# Nanobody swaps against a CENP-V/GFA domain protein

The target is a CENP-V/GFA domain-containing protein from Caulobacterales.

Target sequence: MATHQGGCQCGQVRYTVEVELDNLITCNCSRCGKLGSILAFAPASAFTLQQGGEALTEYRFNTHKISHLFCQTCGIESFGRGVGPGGAEMAAINVRCLDDVDVFALKPHQFDGKSR

Starting nanobody: DVQLVESGGGLVQAGGSLRVSCAASGRTSRIKAMGWFRQAPGKEREFVAAIYASYPDTYYADSVKGRFTISRDSAKNTVYLQMNSLKPEDTAVYYCAANRYLFYLGTGDPKDVDYWGQGTQVTVSS

The two are predicted to dock like this:
């Protein structure tokens, strides 16, 4: 378990998150499939938005279970919000946007989000 | 590839306490969340409590908050549910549940759970 820093391309959105990078997914839902995000998940208690909340635009579709958040300036979706146990909020981390991650070394698994 | 085995159920008087446990075996390294559901006769299976494998966070249904405590041992393959101040309404089959991801384990829809145990009966007499 390590603490990571991440954010959008232009630097307006910045966050820290305590998250494991050992069970990464790529999702085949209509937005995630086009976006190409590699996702890890953490509880909201492990996620801290450092800055840029005002620069985020929310996009919701399909039952409103996941809030897709992207920077209004550079367009990067560096994280989103989802629902965990008991209705608790959780962070969906686009691992491509973490500062010290070697994107070519990531080994995600396919997740069939379309059938859920 | 993952097997969940509950134990510790039984008969207890109202106001009493009981501890149930769930041991996971097989390909447990991919389990990120574990928890408990329960099903009373004639009712749907409902969420009780959940704990993450790598985070201290715990979650409880409103009906059990303050009375039940979920925990895990240091091996992270066994979870426990300490049930205090038991009421007759807590009578149910208690099922261990596990997910490969942090999401879905408490959305109220049992079909979103990856792995189920066989269940253990808890009966609370008045």
């Amino acid at each position: 378990m390590a603490t990571h820093q991440g954010g959008c391309q232009c630097g307006q959105v910045r966050y820290t998150v305590e998250v494991e990078l050992d069970n990464l997914i790529t999702c085949n839902c209509s937005r995630c499939g086009k976006l190409g995000s590699i996702l890890a998940f953490a509880p909201a208690s492990a996620f801290t938005l450092q800055q840029g909340g005002e620069a985020l635009t929310e996009y919701r579709f399909n039952t409103h279970k996941i809030s897709h958040l992207f920077c209004q300036t550079c367009g990067i979706e560096s994280f989103g919000r989802g629902v965990g146990p008991g209705g608790a909020e959780m962070a969906a981390i686009n691992v491509r946007c973490l500062d010290d991650v070697d994107v070519f070394a990531l080994k995600p698994h396919q997740f069939d989000g379309k059938s859920r | 590839d993952v097997q969940l085995v509950e134990s510790g159920g039984g008969l207890v008087q109202a106001g009493g306490s009981l501890r149930v446990s769930c041991a996971a075996s097989g390909r447990t390294s991919r389990i990120k969340a574990m928890g408990w559901f329960r099903q009373a006769p004639g009712k749907e299976r409902e969420f009780v409590a959940a704990i993450y494998a790598s985070y201290p966070d715990t979650y409880y249904a409103d009906s059990v908050k303050g009375r039940f405590t979920i925990s895990r041992d240091s091996a992270k393959n066994t979870v426990y549910l300490q049930m205090n101040s038991l009421k007759p309404e807590d009578t149910a089959v208690y099922y261990c549940a596990a997910n490969r991801y942090l999401f879905y384990l408490g959305t109220g829809d049992p079909k979103d759970v990856d792995y189920w145990g066989q269940g253990t009966q808890v009966t609370v007499s008045s």

All structures and binding effects here come from computation, not measurement.

## CDR2 and the surface around target Pro43

Q: The binder's Tyr55, in CDR2, rests against target Met1, Glu18, Ala42, Pro43 and Ala46 and hydrogen-bonds to the Glu18 backbone. Is Y55V beneficial, detrimental or neutral?

A: Strongly detrimental, by prediction, so the starting design remains the incumbent. The variant cannot be placed reliably on the target. Valine is probably too short to cover this patch, and it has no hydroxyl to offer the backbone.

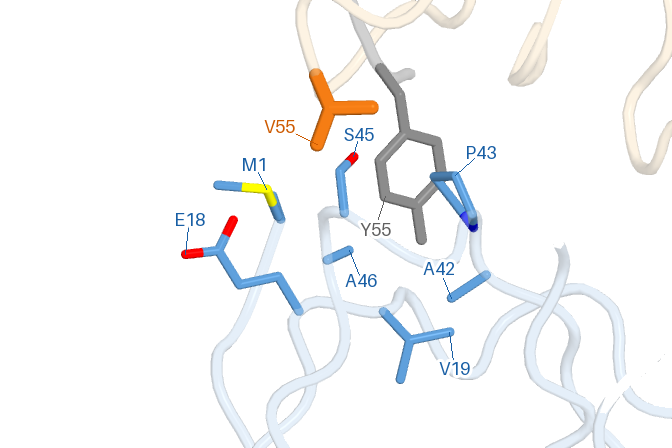
Y55V beside target Met1, Glu18, Pro43 and Ala46, with the old side chain gray, the new one orange and target residues blue. These views use one predicted model apiece and draw its polar contacts as dashes; the text counts only contacts that most of the models share.

Q: Nearby, the binder's Tyr52 lies against target Pro43 and Pro85. How would Y52W change engagement?

A: It strengthens predicted engagement, and Y52W joins the incumbent. Trp52 covers target Phe41, Ala42 and Pro43. The binder shifts, giving up contacts with target Pro85 and Gly86 and a hydrogen bond to Glu20. The larger ring's fit on a nonpolar surface plausibly outweighs those losses.

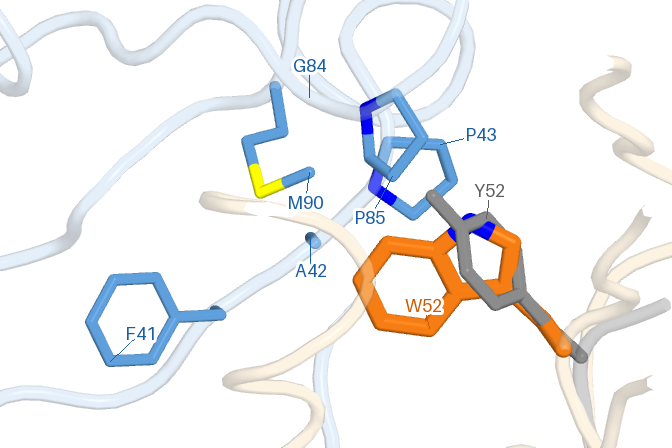
Y52W with target Phe41, Ala42, Pro43 and Pro85.

## Contacts across the CDR loops

Q: The binder's Gly108, in CDR3, only grazes target Pro85. Would G108R help or hurt?

A: Neither, really: predicted binding is similar, and the incumbent stays. Arg108 meets target Gly86, while other binder residues gain hydrogen bonds to target Asn23 and Glu20 and lose some packing on Asn23. Added contacts need not mean a better design.

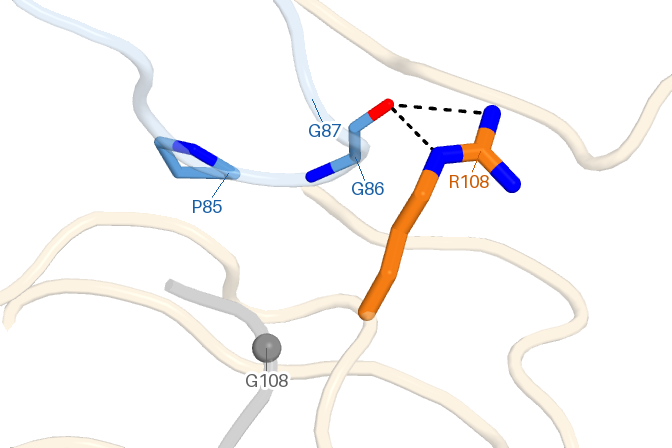
G108R with target Pro85, Gly86 and Gly87.

Q: The binder's Tyr55 now touches target Met1, Pro43, Ala46 and the Glu18 backbone, while its CDR3 residue Phe103 has no consistent partner. Which label suits Y55G/F103W: beneficial, detrimental or neutral?

A: Detrimental by a wide computed margin, and both swaps are dropped. The pose shifts, and Trp103 reaches target Phe41 and Met90, but Gly55 makes no lasting contact and binder Leu102 leaves Phe41. Given Y55V, losing the tyrosine is a likely cause, though this round cannot separate the swaps.

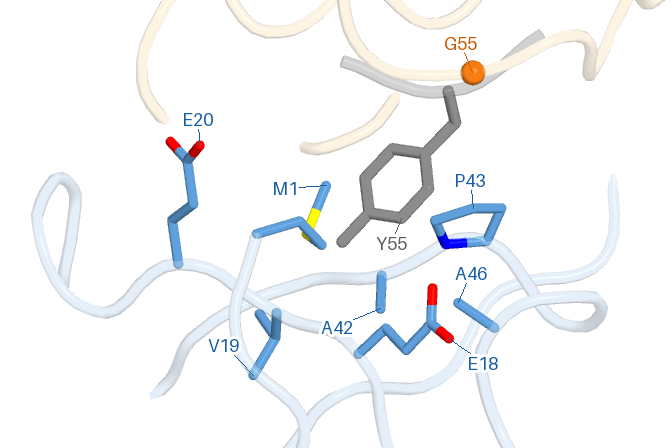
Y55G with target Met1, Glu18, Pro43 and Ala46.

Q: In CDR1, the binder's Lys32 forms salt bridges with target Glu20 and Asp22 and leans on Asn23. What does K32H do to engagement?

A: It leaves modelled engagement about unchanged, so lysine stays. His32 loses the salt bridges but keeps the packing on target Asn23 and adds a hydrogen bond to it. That bond may compensate, or the salt bridges may be worth little, as is common near solvent.

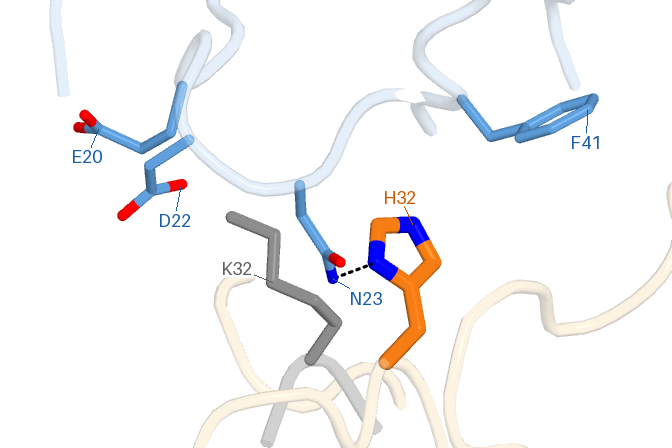
K32H with target Glu20, Asp22 and Asn23.

Q: In the binder's CDR3, Tyr104 just brushes target Pro85, and Gly106 brushes target Val83. Would Y104H/G106A help or hurt?

A: It is predicted to help, and both swaps join Y52W in the incumbent. His104 has no stable partner, Ala106 lightly touches target Val83, Gly84, Pro85 and Met90, and binder Arg30 gains a backbone hydrogen bond to target Asn23. These contacts do not clearly explain the gain. Alanine might stiffen the loop, but neither swap can be credited alone.

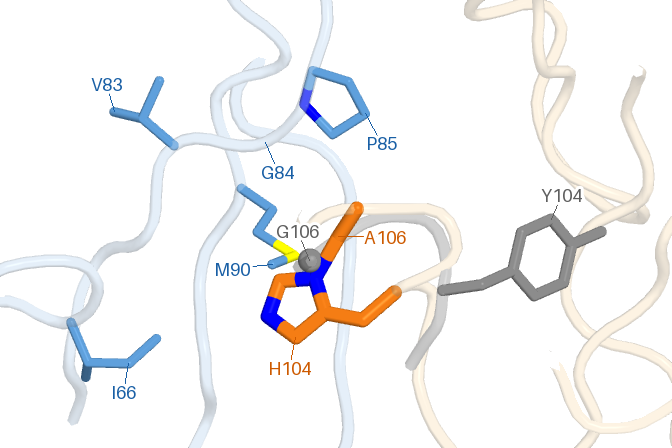
Y104H/G106A with target Val83, Gly84, Pro85 and Met90.

Q: The binder's Phe103 now sits against target Met90. Is F103I beneficial, detrimental or neutral?

A: Detrimental in the prediction, so phenylalanine stays. Ile103 touches target Phe41, Ile66 and Met90, but its neighbour Leu102 loses target Ile25, Phe41 and Phe111. The branched side chain seems to gain its contacts at the expense of more useful hydrophobic packing next door.

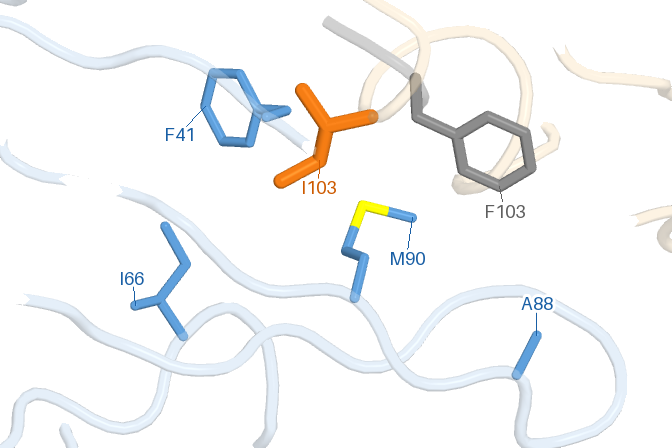
F103I with target Phe41, Ile66 and Met90.

## Polar CDR2 positions and the patch around target His109

Q: The binder's Asp57, in CDR2, touches target Pro43 and hydrogen-bonds to Ser45. How would D57E alter engagement?

A: It weakens computed engagement and is not kept. Glu57 has the same charge and partners, so the contacts do not explain the loss. A longer, more flexible side chain may cost more to hold in place.

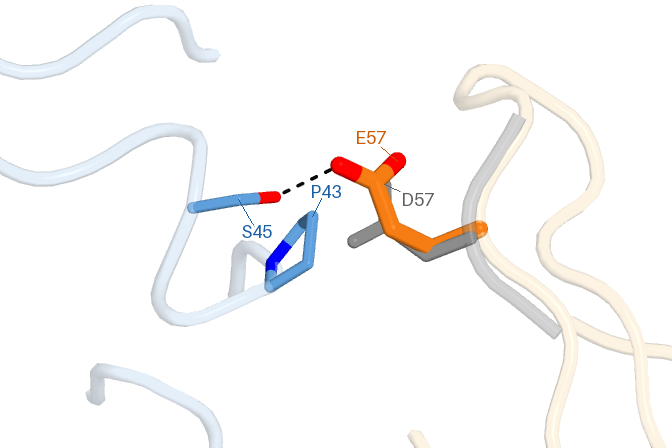
D57E with target Pro43 and Ser45.

Q: The binder's Ser54 (CDR2) skims target Met1 and Glu20. Its Tyr101 (CDR3) lies against target Asn23, Ile25 and His109, hydrogen-bonding to the histidine. Does S54G/Y101F help or hurt?

A: It hurts predicted binding, and the incumbent stands. Gly54 skims only Met1, while Phe101 keeps Asn23 and Ile25 but loses His109 entirely. The missing tyrosine hydroxyl is a reasonable suspect, although S54G may contribute.

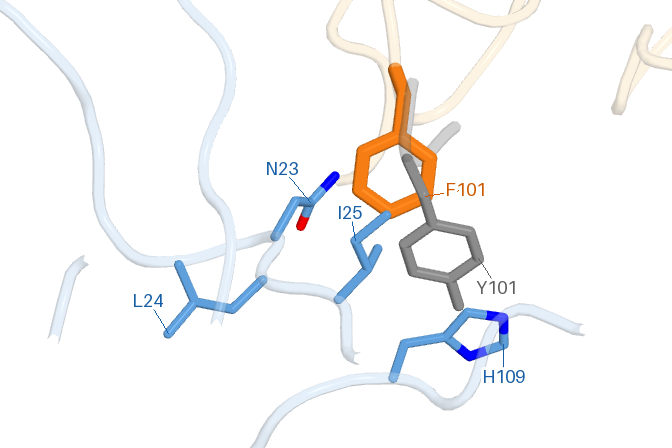
Y101F with target Asn23, Ile25 and His109.

Q: The binder's Ser54, in marginal contact with target Met1 and Glu20, changes alone this round. Is S54K beneficial, detrimental or neutral?

A: Neutral, as computed, and serine stays. Lys54 forms a salt bridge with target Glu20. Elsewhere, binder Phe103 gains target Phe41 and binder Leu102 loses target Phe111. The new charge pair may only repay the cost of shedding water.

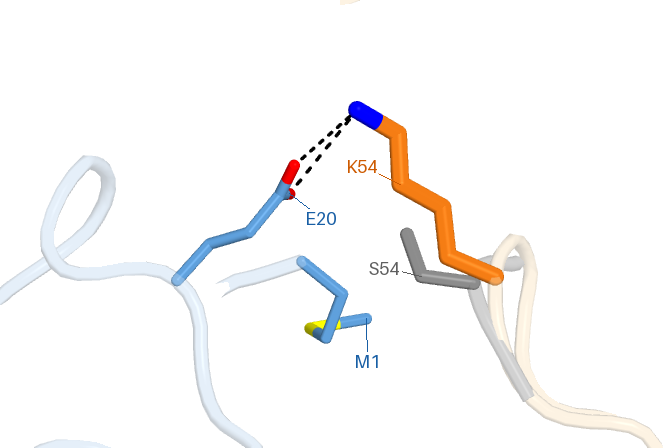
S54K with target Met1 and Glu20.

Q: The binder's Tyr101 spans target Asn23, Ile25 and His109. How would Y101M change engagement?

A: It greatly weakens predicted engagement, so tyrosine stays. Met101 retains only Ile25. Hydrophobicity alone appears insufficient where a flat ring with a polar tip can both pack and hydrogen-bond.

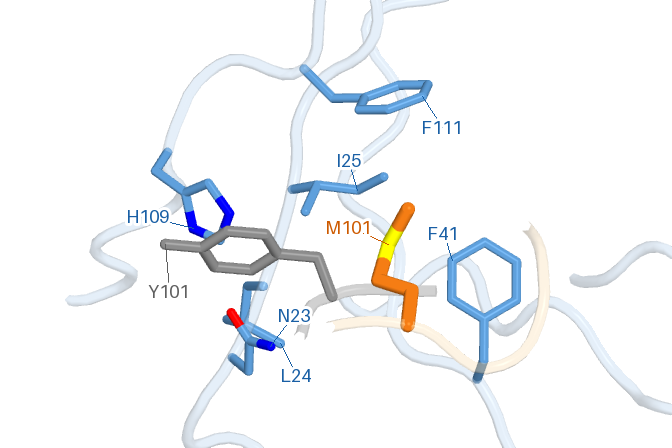
Y101M with target Asn23, Ile25 and His109.

Q: The binder's Asp57 contacts target Pro43 and Ser45, and its Thr107, in CDR3, grazes target Pro85. Would D57E/T107S help or hurt?

A: It is expected to hurt, and neither swap is kept. Glu57 holds the same partners, Ser107 scarcely reaches target Lys65, and binder Trp52 gains target Met90. D57E is unfavorable alone, and T107S evidently does not rescue it.

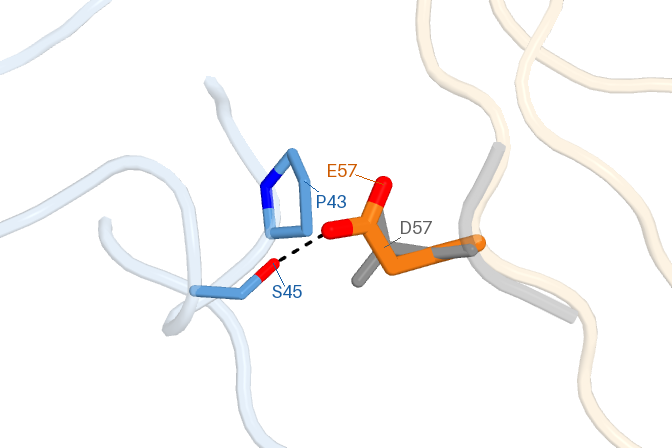
D57E beside target Pro43 and Ser45.

## Around target Asn23

Q: The binder's Arg30, in CDR1, makes a backbone hydrogen bond to target Asn23. Which label fits R30S: beneficial, detrimental or neutral?

A: Neutral in the prediction, leaving the incumbent in place. Ser30 makes the same bond, which suggests that the main chain matters more here than the side chain.

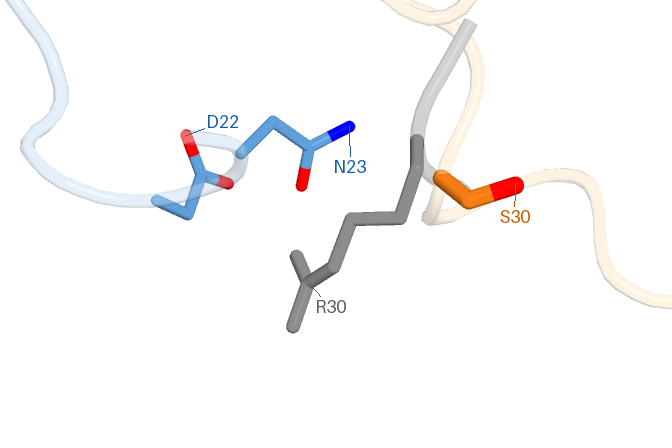
R30S with target Asp22 and Asn23.

Q: The binder's Lys32 now pairs with target Asp22 and rests on Asn23. How would K32V affect engagement?

A: It weakens modelled engagement and is discarded. Val32 still touches Asn23, but the salt bridge goes, as do the backbone hydrogen bonds from binder Arg30 and Arg100 to Asn23. Since histidine is tolerated in an earlier incumbent, a polar residue supporting this network may matter more than the salt bridge itself.

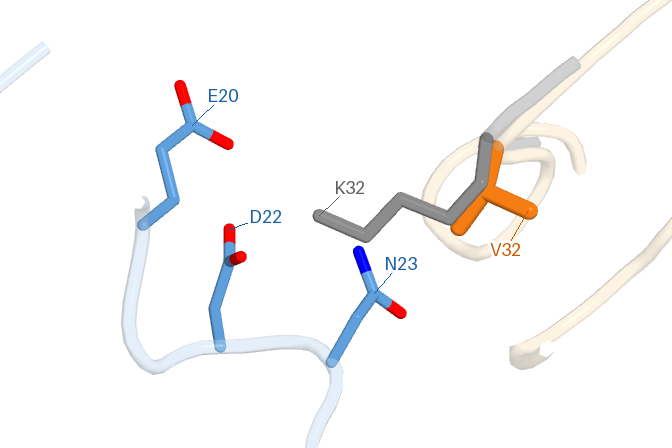
K32V with target Glu20, Asp22 and Asn23.

Q: The binder's Lys32 meets target Asp22 and Asn23, while its Tyr55 covers target Met1, Glu18, Ala42, Pro43 and Ala46. Does K32G/Y55D help or hurt?

A: It hurts predicted binding severely, and the incumbent holds. No dependable pose emerges. Glycine removes a polar side chain, and aspartate replaces a broad ring with a negative charge near target Glu18. Either could contribute, and the result fits the other losses of Tyr55.

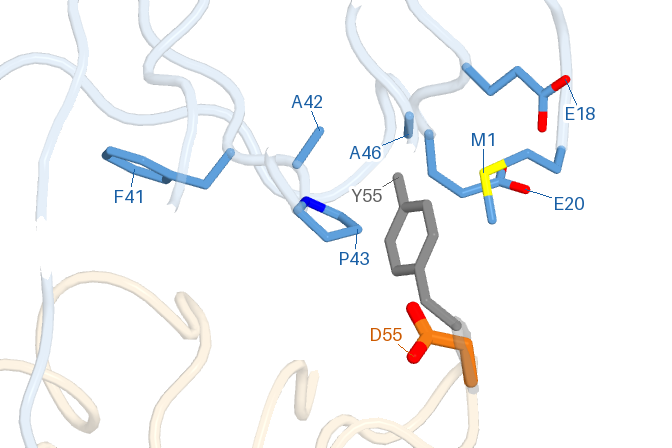
Y55D with target Met1, Glu18, Glu20 and Pro43.

Q: The binder's Tyr101 touches target Asn23 and Ile25 and hydrogen-bonds to His109. Is Y101N beneficial, detrimental or neutral?

A: Detrimental, as modelled, so tyrosine remains. Asn101 trades those partners for target Phe41. Binder Phe103 gains target Phe41 and Ile66, while binder Leu102 loses its hydrophobic contacts. Asparagine is polar but probably too short to stand in for tyrosine. The contacts do not explain why it costs less than methionine.

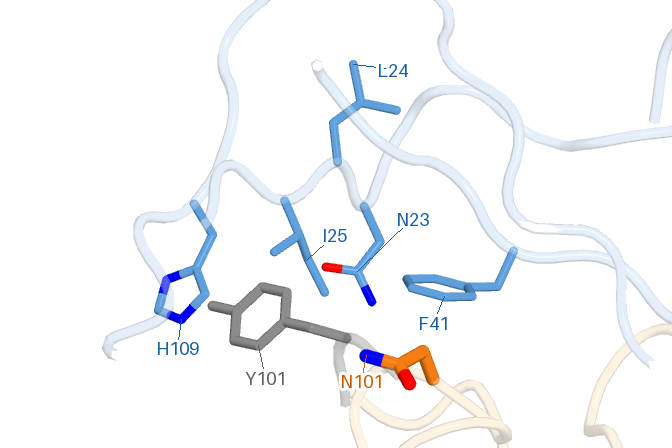
Y101N with target Asn23, Ile25, Phe41 and His109.

## The whole interface

The best design carries Y52W/Y104H/G106A. It is predicted to bind far better than the start, with moderate confidence in the modelled interface.

Final sequence: DVQLVESGGGLVQAGGSLRVSCAASGRTSRIKAMGWFRQAPGKEREFVAAIWASYPDTYYADSVKGRFTISRDSAKNTVYLQMNSLKPEDTAVYYCAANRYLFHLATGDPKDVDYWGQGTQVTVSS

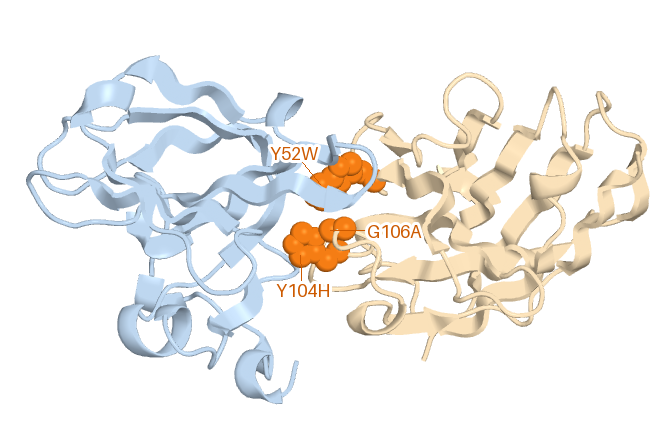
The final complex, with the target pale blue, the binder pale orange and the side chains changed by Y52W/Y104H/G106A as orange spheres.

The predictions favor aromatic side chains at three binder positions: tryptophan at 52 over target Phe41, Ala42 and Pro43; tyrosine at 55 between target Pro43 and the Glu18 backbone; and tyrosine at 101, reaching target Ile25 and His109. They also favor the binder's short Asp57 beside target Ser45, lysine or histidine at 32 beside target Asn23, and the hydrophobic pair Leu102 and Phe103 against target Ile25, Phe41, Phe111 and Met90. Binder His104 and Ala106 are supported only together.

In the binder, the predictions disfavor replacing either key tyrosine, lengthening Asp57, putting valine at 32, or pulling Leu102 off its patch. Adding positive charge at 54 or 108, or removing it at 30, makes little computed difference.